Interviewer: The target is a BolA/IbaG family iron-sulfur metabolism protein from the PVC group.

Target sequence: MLQEIKNKIEAAVPGSAAYILDPMNDGQHLQALVVCAAFEGMPVFKQQQMVMAAIKDIFQTVHALGLKTFTPSKWQEVKNQYVN

Starting minibinder: SDALLAAQMRSGVASVDAEEMTRADRREFLRLARRFRRWYERNGDPGYPDSFWRRFDRLVARVERLLRQ

All structures and outcomes here are computational predictions, not measurements.

Step 1 is p.Val16Glu, in the binder's loop, where valine rests against the target's Val44 and Phe45. What happens?

Designer: It is predicted to weaken binding greatly. Glutamate hydrogen-bonds to the backbone of both residues but stops packing on Phe45, and the binder's Ala3, Ser11 and Glu20 each lose a contact. Binder Asp25 gains some packing, yet the new bonds probably cannot repay burying a charge.

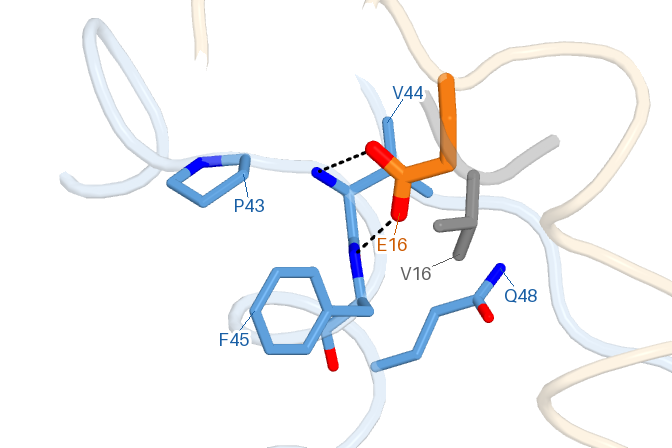
The p.Val16Glu mutation near target Val44 and Phe45, with the old side chain gray, the new orange and target residues blue. These views use one predicted model apiece and draw its polar contacts as dashes; a bond that most other predictions lack is treated as absent in the text.

Interviewer: Step 2 replaces the same valine with p.Val16His.

Designer: Expect a much weaker binder, with no reliable placement on the target. The polar ring may suit this hydrophobic spot poorly.

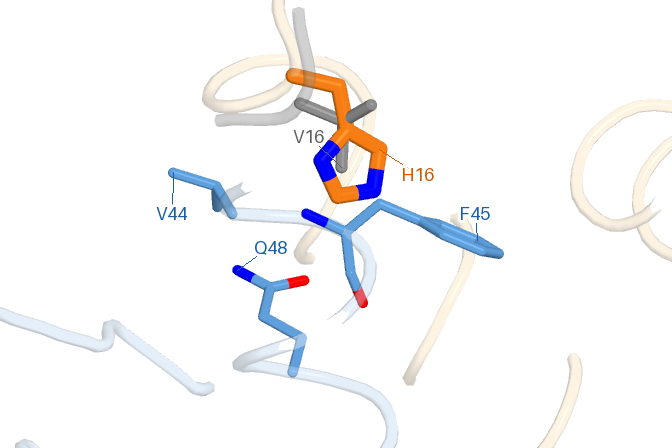
The p.Val16His mutation beside target Val44, Phe45 and Gln48.

Interviewer: Step 3 pairs p.Gln8Ile in helix 1 with p.Leu32Ala in helix 2. The originals touch target Met52 and Phe45, respectively.

Designer: Together they are predicted to be strongly deleterious, leaving the docking uncertain. Losing either the polar amide or leucine's bulk could be responsible.

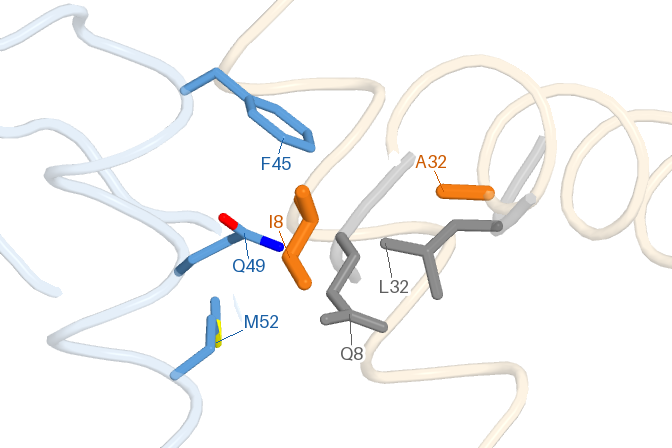
The p.Gln8Ile and p.Leu32Ala mutations with target Phe45, Gln49 and Met52.

Interviewer: What about step 4, p.Ser15Val with p.Leu32Ile? Ser15, in helix 1, only grazes target Val44 and Gln48, while Leu32 meets Phe45.

Designer: Predicted binding falls sharply, and no dependable complex emerges. Both replacements branch close to the backbone, which helices tend to disfavor, but I cannot separate their effects.

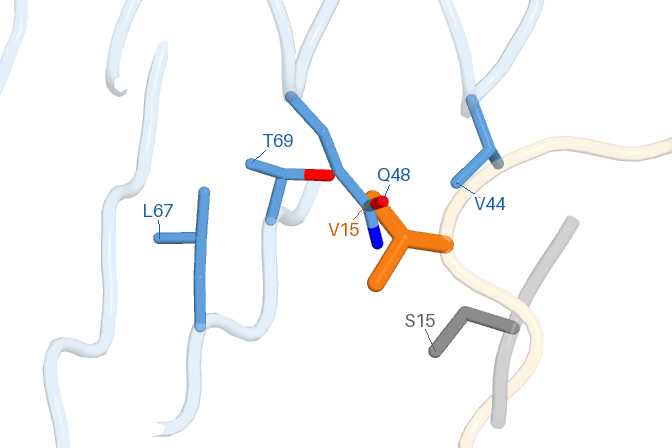
The p.Ser15Val mutation, laid onto the earlier design's pose, near target Val44, Gln48 and Leu67.

Interviewer: Step 5 combines p.Arg10Ser and p.Val16Ser. Arg10, in helix 1, brushes target Ala64, and Val16 lies on Val44 and Phe45.

Designer: This variant is predicted to bind far more weakly, without a clear position on the target. Lost hydrophobic packing at 16 is plausible, though the arginine change may contribute.

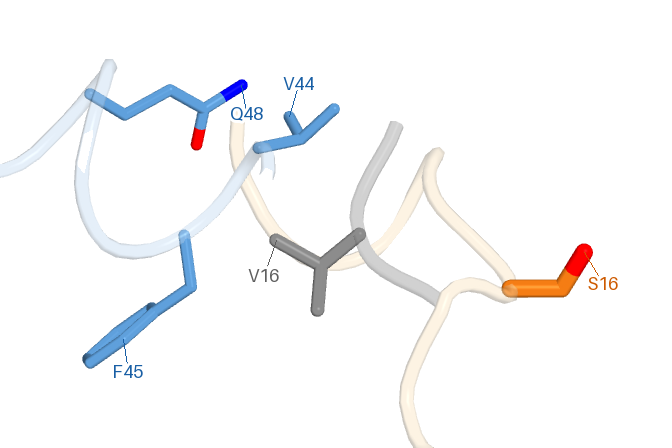
The p.Val16Ser mutation, overlaid on the earlier design's pose, beside target Val44 and Phe45.

Interviewer: Step 6 brings p.Ala3Gly and p.Ala7Arg to helix 1. Both alanines contact target Phe59, and Ala7 also meets Met52.

Designer: The pair is predicted to be highly deleterious, and the model cannot settle on an arrangement. Glycine may loosen the helix, or arginine may crowd a close hydrophobic contact.

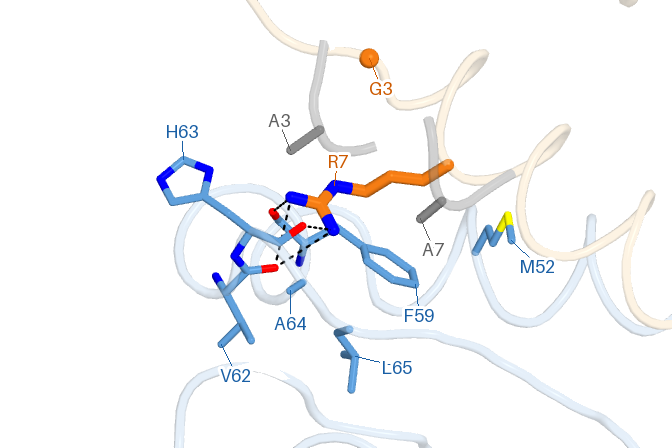
The p.Ala7Arg and p.Ala3Gly mutations near target Met52 and Phe59.

Interviewer: Step 7 is p.Glu20Phe. This loop glutamate leans on target Pro43 and hydrogen-bonds to the Val44 backbone.

Designer: A much weaker binder is expected, with no trustworthy docking. Phenylalanine's side chain cannot make that bond, and its ring may be too bulky here.

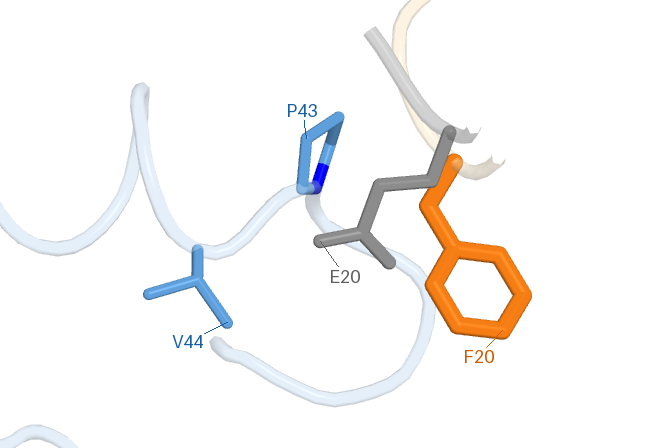
The p.Glu20Phe mutation beside target Pro43 and Val44.

Interviewer: Step 8 is p.Ser15Asp, at the serine that skims target Val44 and Gln48.

Designer: It is predicted to strengthen binding and becomes the baseline. Aspartate forms a salt bridge with Lys68 on a target strand, so the gain likely comes from giving an underused position a complementary charge.

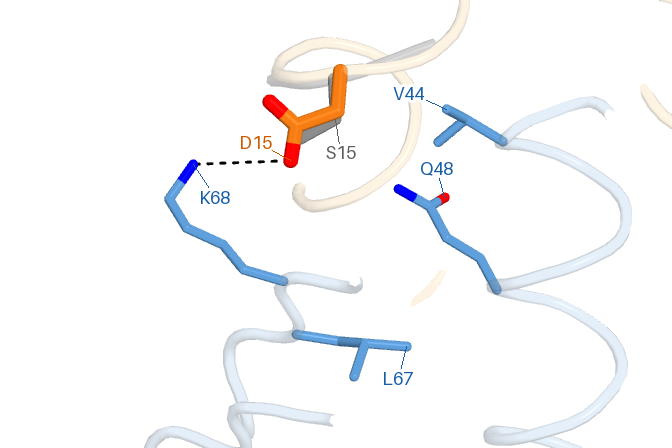
The p.Ser15Asp mutation with target Val44, Gln48, Leu67 and Lys68.

Interviewer: Step 9 adds p.Leu4Ala and p.Phe29Tyr. Leu4, in helix 1, covers target Met52 and Phe59, and Phe29, in helix 2, sits against Phe45.

Designer: Binding is predicted to weaken severely, and the placement becomes unreliable. Alanine removes hydrophobic surface while tyrosine adds a hydroxyl to an aromatic contact, and either could be costly.

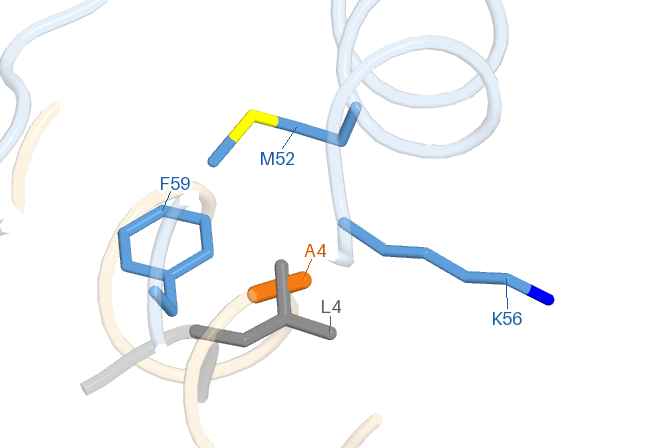
The p.Leu4Ala mutation near target Met52, Lys56 and Phe59.

Interviewer: Step 10 is p.Leu32Thr alone, at the leucine against target Phe45.

Designer: That is expected to be a weaker binder. Threonine makes no consistent target contact, probably because it is too short. Binder Gln8 also loses its packing on Met52 and the hydrogen bond it makes to Gln49 in the baseline.

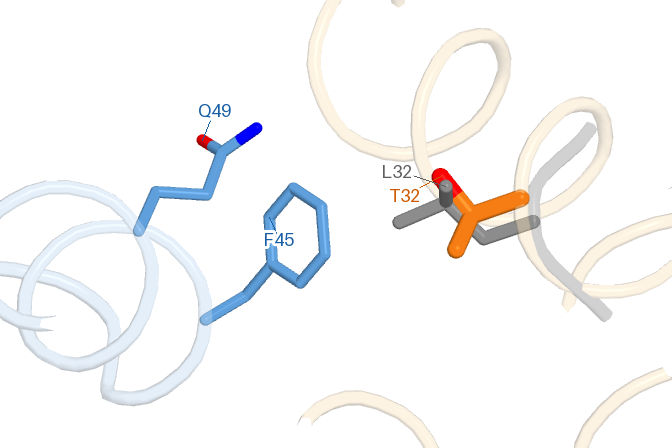
The p.Leu32Thr mutation near target Phe45 and Gln49.

Interviewer: Step 11 is p.Ser11Lys, in helix 1. Ser11 bonds through its backbone to target Gln48, hydrogen-bonds to the Leu67 backbone and packs against that residue.

Designer: The change is predicted to be strongly deleterious, with no credible complex. A long, charged side chain probably cannot fit so close to the target's strand.

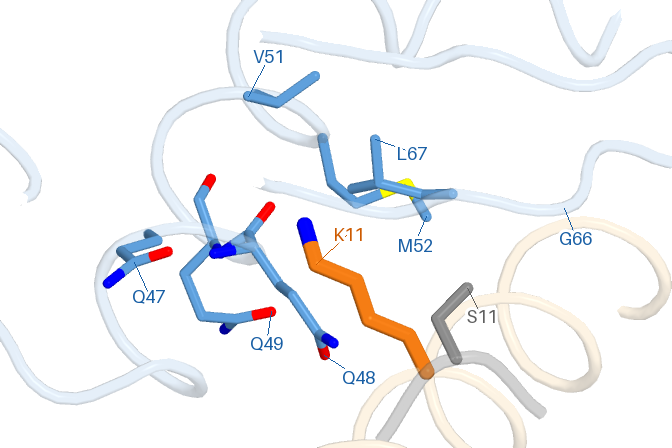
The p.Ser11Lys mutation, laid onto the earlier design's pose, among target Gln48, Met52, Gly66 and Leu67.

Interviewer: Step 12 joins p.Val16Ile and p.Glu20Leu. Val16 touches target Val44 and Phe45, while Glu20 engages Pro43 and the Val44 backbone.

Designer: The result is predicted to bind much more weakly. Isoleucine keeps only Phe45, and leucine loses the hydrogen bond and hardly reaches Pro43. Binder Leu4 gains contact with Lys56, but Ser11 loses its bond to Gln48. The loop may need particular shapes and polarity more than extra hydrophobic bulk.

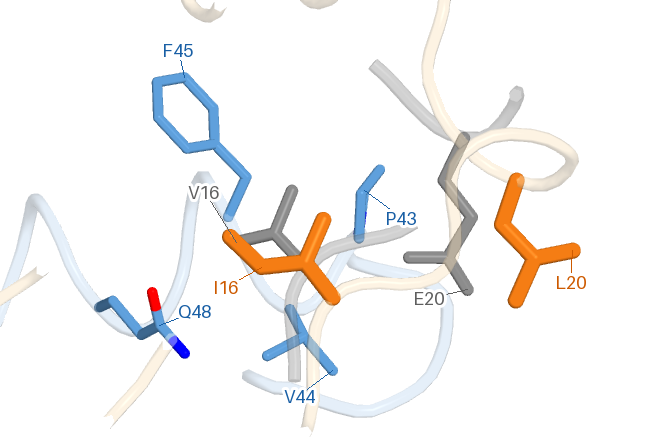
The p.Val16Ile and p.Glu20Leu mutations with target Pro43, Val44 and Phe45.

Interviewer: Step 13 has p.Leu4Tyr and p.Arg26Leu. Leu4 lies on target Met52 and Phe59, while Arg26, in helix 2, has no lasting target contact.

Designer: The combination is predicted to be beneficial, and both mutations join Asp15 in the baseline. Tyrosine keeps leucine's contacts, adds packing on Lys56 and hydrogen-bonds to the Met52 backbone. That could explain the gain, although Leu26, which also stays off the target, might help indirectly.

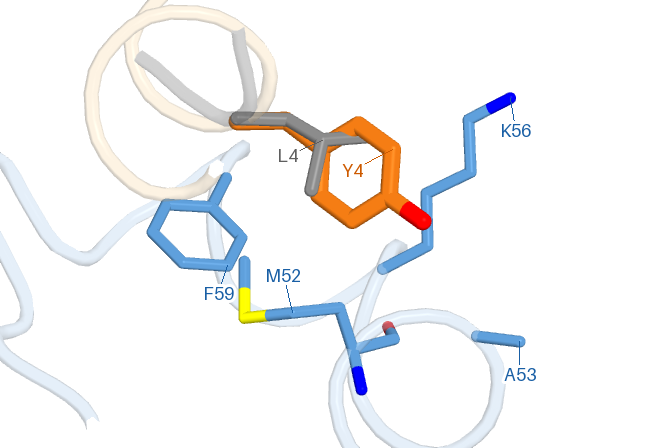
The p.Leu4Tyr mutation among target Met52, Lys56 and Phe59.

Interviewer: Step 14 is p.Glu20Asp, shortening the residue that meets target Pro43 and the Val44 backbone.

Designer: It is predicted to be neutral, so the baseline keeps glutamate. Aspartate retains the Pro43 packing without the hydrogen bond, suggesting that bond is dispensable when the residue stays acidic and modest in size.

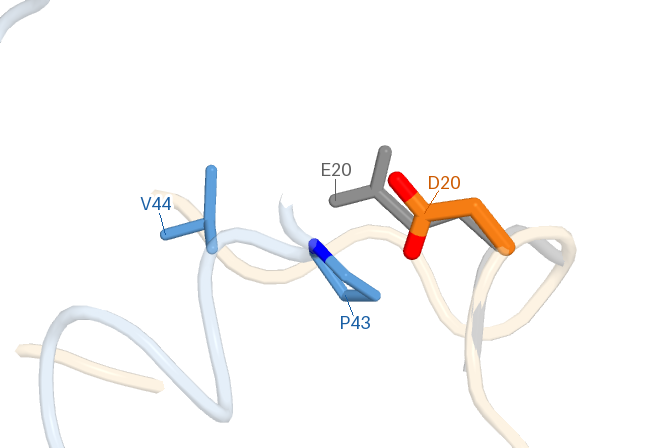
The p.Glu20Asp mutation beside target Pro43 and Val44.

Interviewer: Step 15 is p.Tyr4Glu. The tyrosine spans target Met52, Lys56 and Phe59 and bonds to the Met52 backbone.

Designer: Predicted binding drops substantially. Glutamate still touches Lys56 and Phe59 but loses Met52. Binder Ala7 picks up Met52, while Gln8 loses both Met52 and Gln49. A carboxylate seems a poor substitute for a ring on this largely hydrophobic surface.

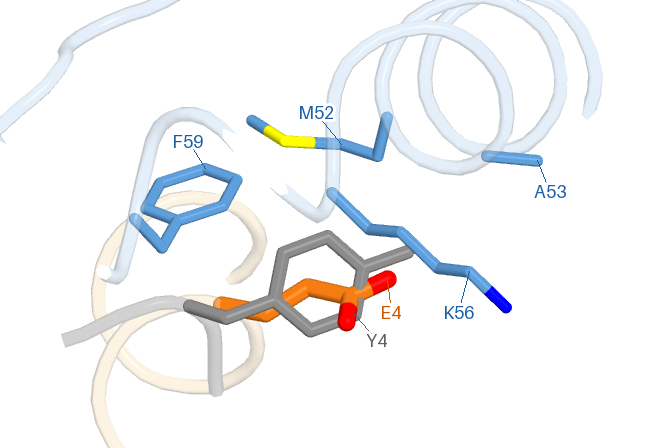
The p.Tyr4Glu mutation near target Met52, Lys56 and Phe59.

Interviewer: Step 16 couples p.Ser11Asp with p.Glu28Asp. Ser11 bonds to target Gln48 and Leu67, and Glu28, in helix 2, rests on Phe45.

Designer: They are expected to give a far weaker binder, whose position is unresolved. Aspartate at 11 may place a charge against backbone carbonyls, or the shorter residue at 28 may fall short of Phe45.

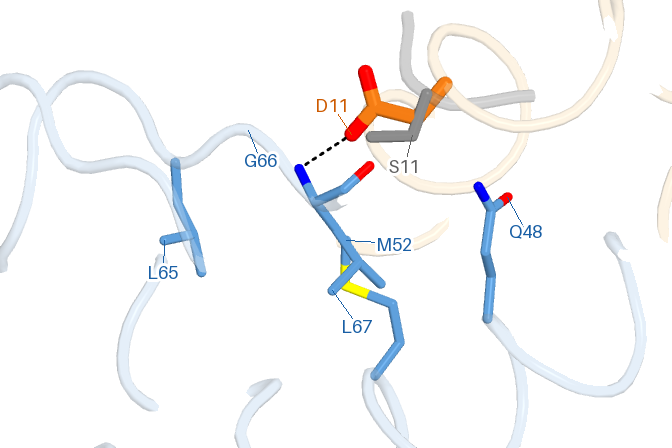
The p.Ser11Asp mutation near target Gln48, Leu65, Gly66 and Leu67.

Interviewer: Step 17, p.Tyr4Gly, removes the side chain lying across target Met52, Lys56 and Phe59.

Designer: It is predicted to weaken binding considerably. Glycine scarcely contacts Met52 and Phe59, and binder Gln8 loses its bond to Gln49. The patch probably needs a sizable side chain, and the helix may also become floppier.

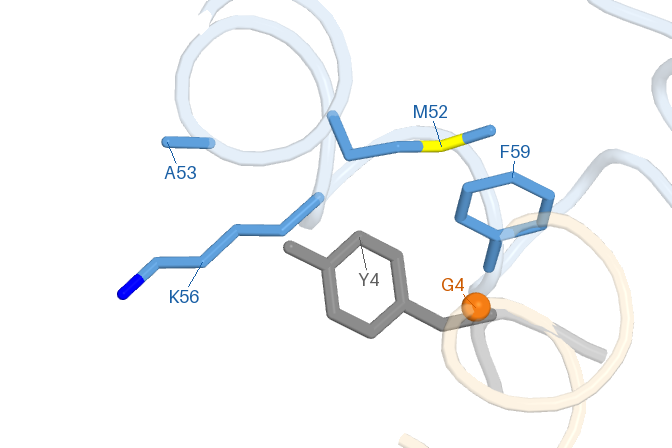
The p.Tyr4Gly mutation with target Met52, Lys56 and Phe59.

Interviewer: Step 18 is p.Ser11Asn, at the serine bonded to target Gln48 and the Leu67 backbone.

Designer: This design is predicted to bind more tightly and becomes the baseline. Asparagine preserves serine's contacts, adds a hydrogen bond to the Leu65 backbone and packs on Gly66, though binder Gln8 comes off Met52. Its compact, neutral amide both donates and accepts hydrogen bonds, which likely suits the strand better than lysine or aspartate.

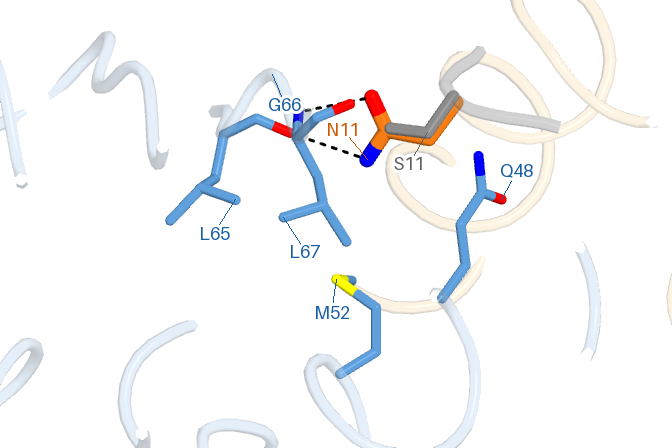
The p.Ser11Asn mutation beside target Gln48, Leu65, Gly66 and Leu67.

Interviewer: Step 19 combines p.Val16Lys and p.Leu32Phe. In this baseline, Val16 packs on target Phe45 and Leu32 only brushes Gln49.

Designer: The pair is predicted to be severely deleterious, with no convincing bound arrangement. A charge at 16 or a bulky ring at 32 could each disturb the fit around Phe45.

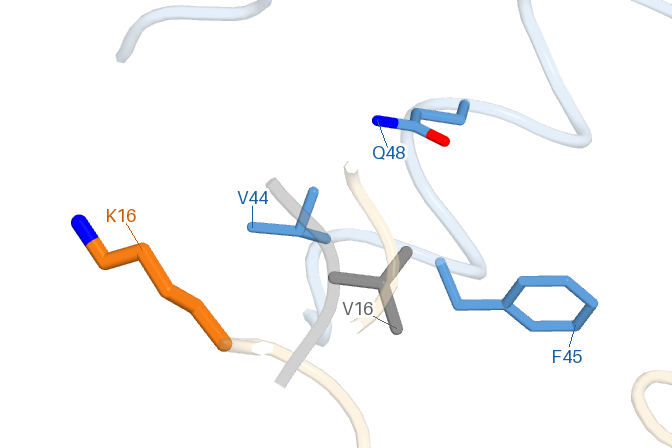
The p.Val16Lys mutation, overlaid on the earlier design's pose, near target Val44, Phe45 and Gln48.

Interviewer: Which design comes out best overall?

Designer: The one carrying p.Leu4Tyr, p.Ser11Asn, p.Ser15Asp and p.Arg26Leu. It is predicted to bind far more tightly than the start, with a confidently modelled interface.

Final sequence: SDAYLAAQMRNGVADVDAEEMTRADLREFLRLARRFRRWYERNGDPGYPDSFWRRFDRLVARVERLLRQ

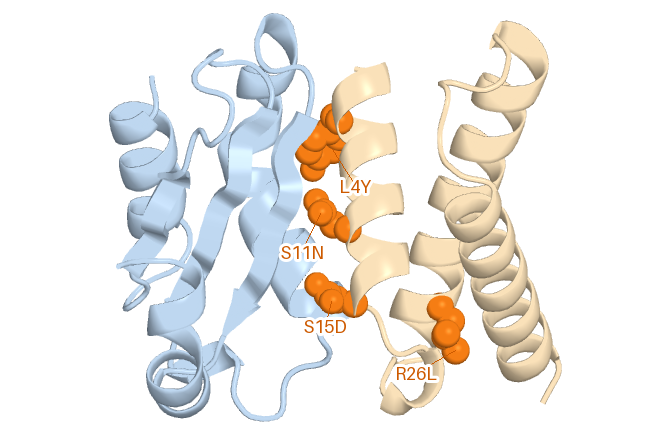
The whole final complex, with the target pale blue, the binder pale orange and side chains that differ from the start as orange spheres.

Interviewer: What does this target want from a binder?

Designer: Along helix 1, the predictions favor a large ring such as tyrosine at 4, covering target Met52, Lys56 and Phe59, with small alanines at 3 and 7 beside it. They favor a compact, neutral hydrogen-bonding residue at 11, asparagine best, against the backbone of target Leu65 and Leu67, and aspartate at 15 facing Lys68. Binder Gln8 bonds to Gln49, while the backbones of residues 11 and 12 engage Gln48.

Target Phe45 is the other anchor, surrounded by binder Val16, Met21, Asp25, Glu28 and Phe29. The predictions favor keeping valine at 16, leucine at 32 and an acidic residue at 20, beside target Pro43. They argue against charge at 4, 11 or 16, a tiny residue at 4 and a hydrophobic one at 20. The preferences at 3, 7, 8, 28 and 29 are less certain, because those positions change only in pairs.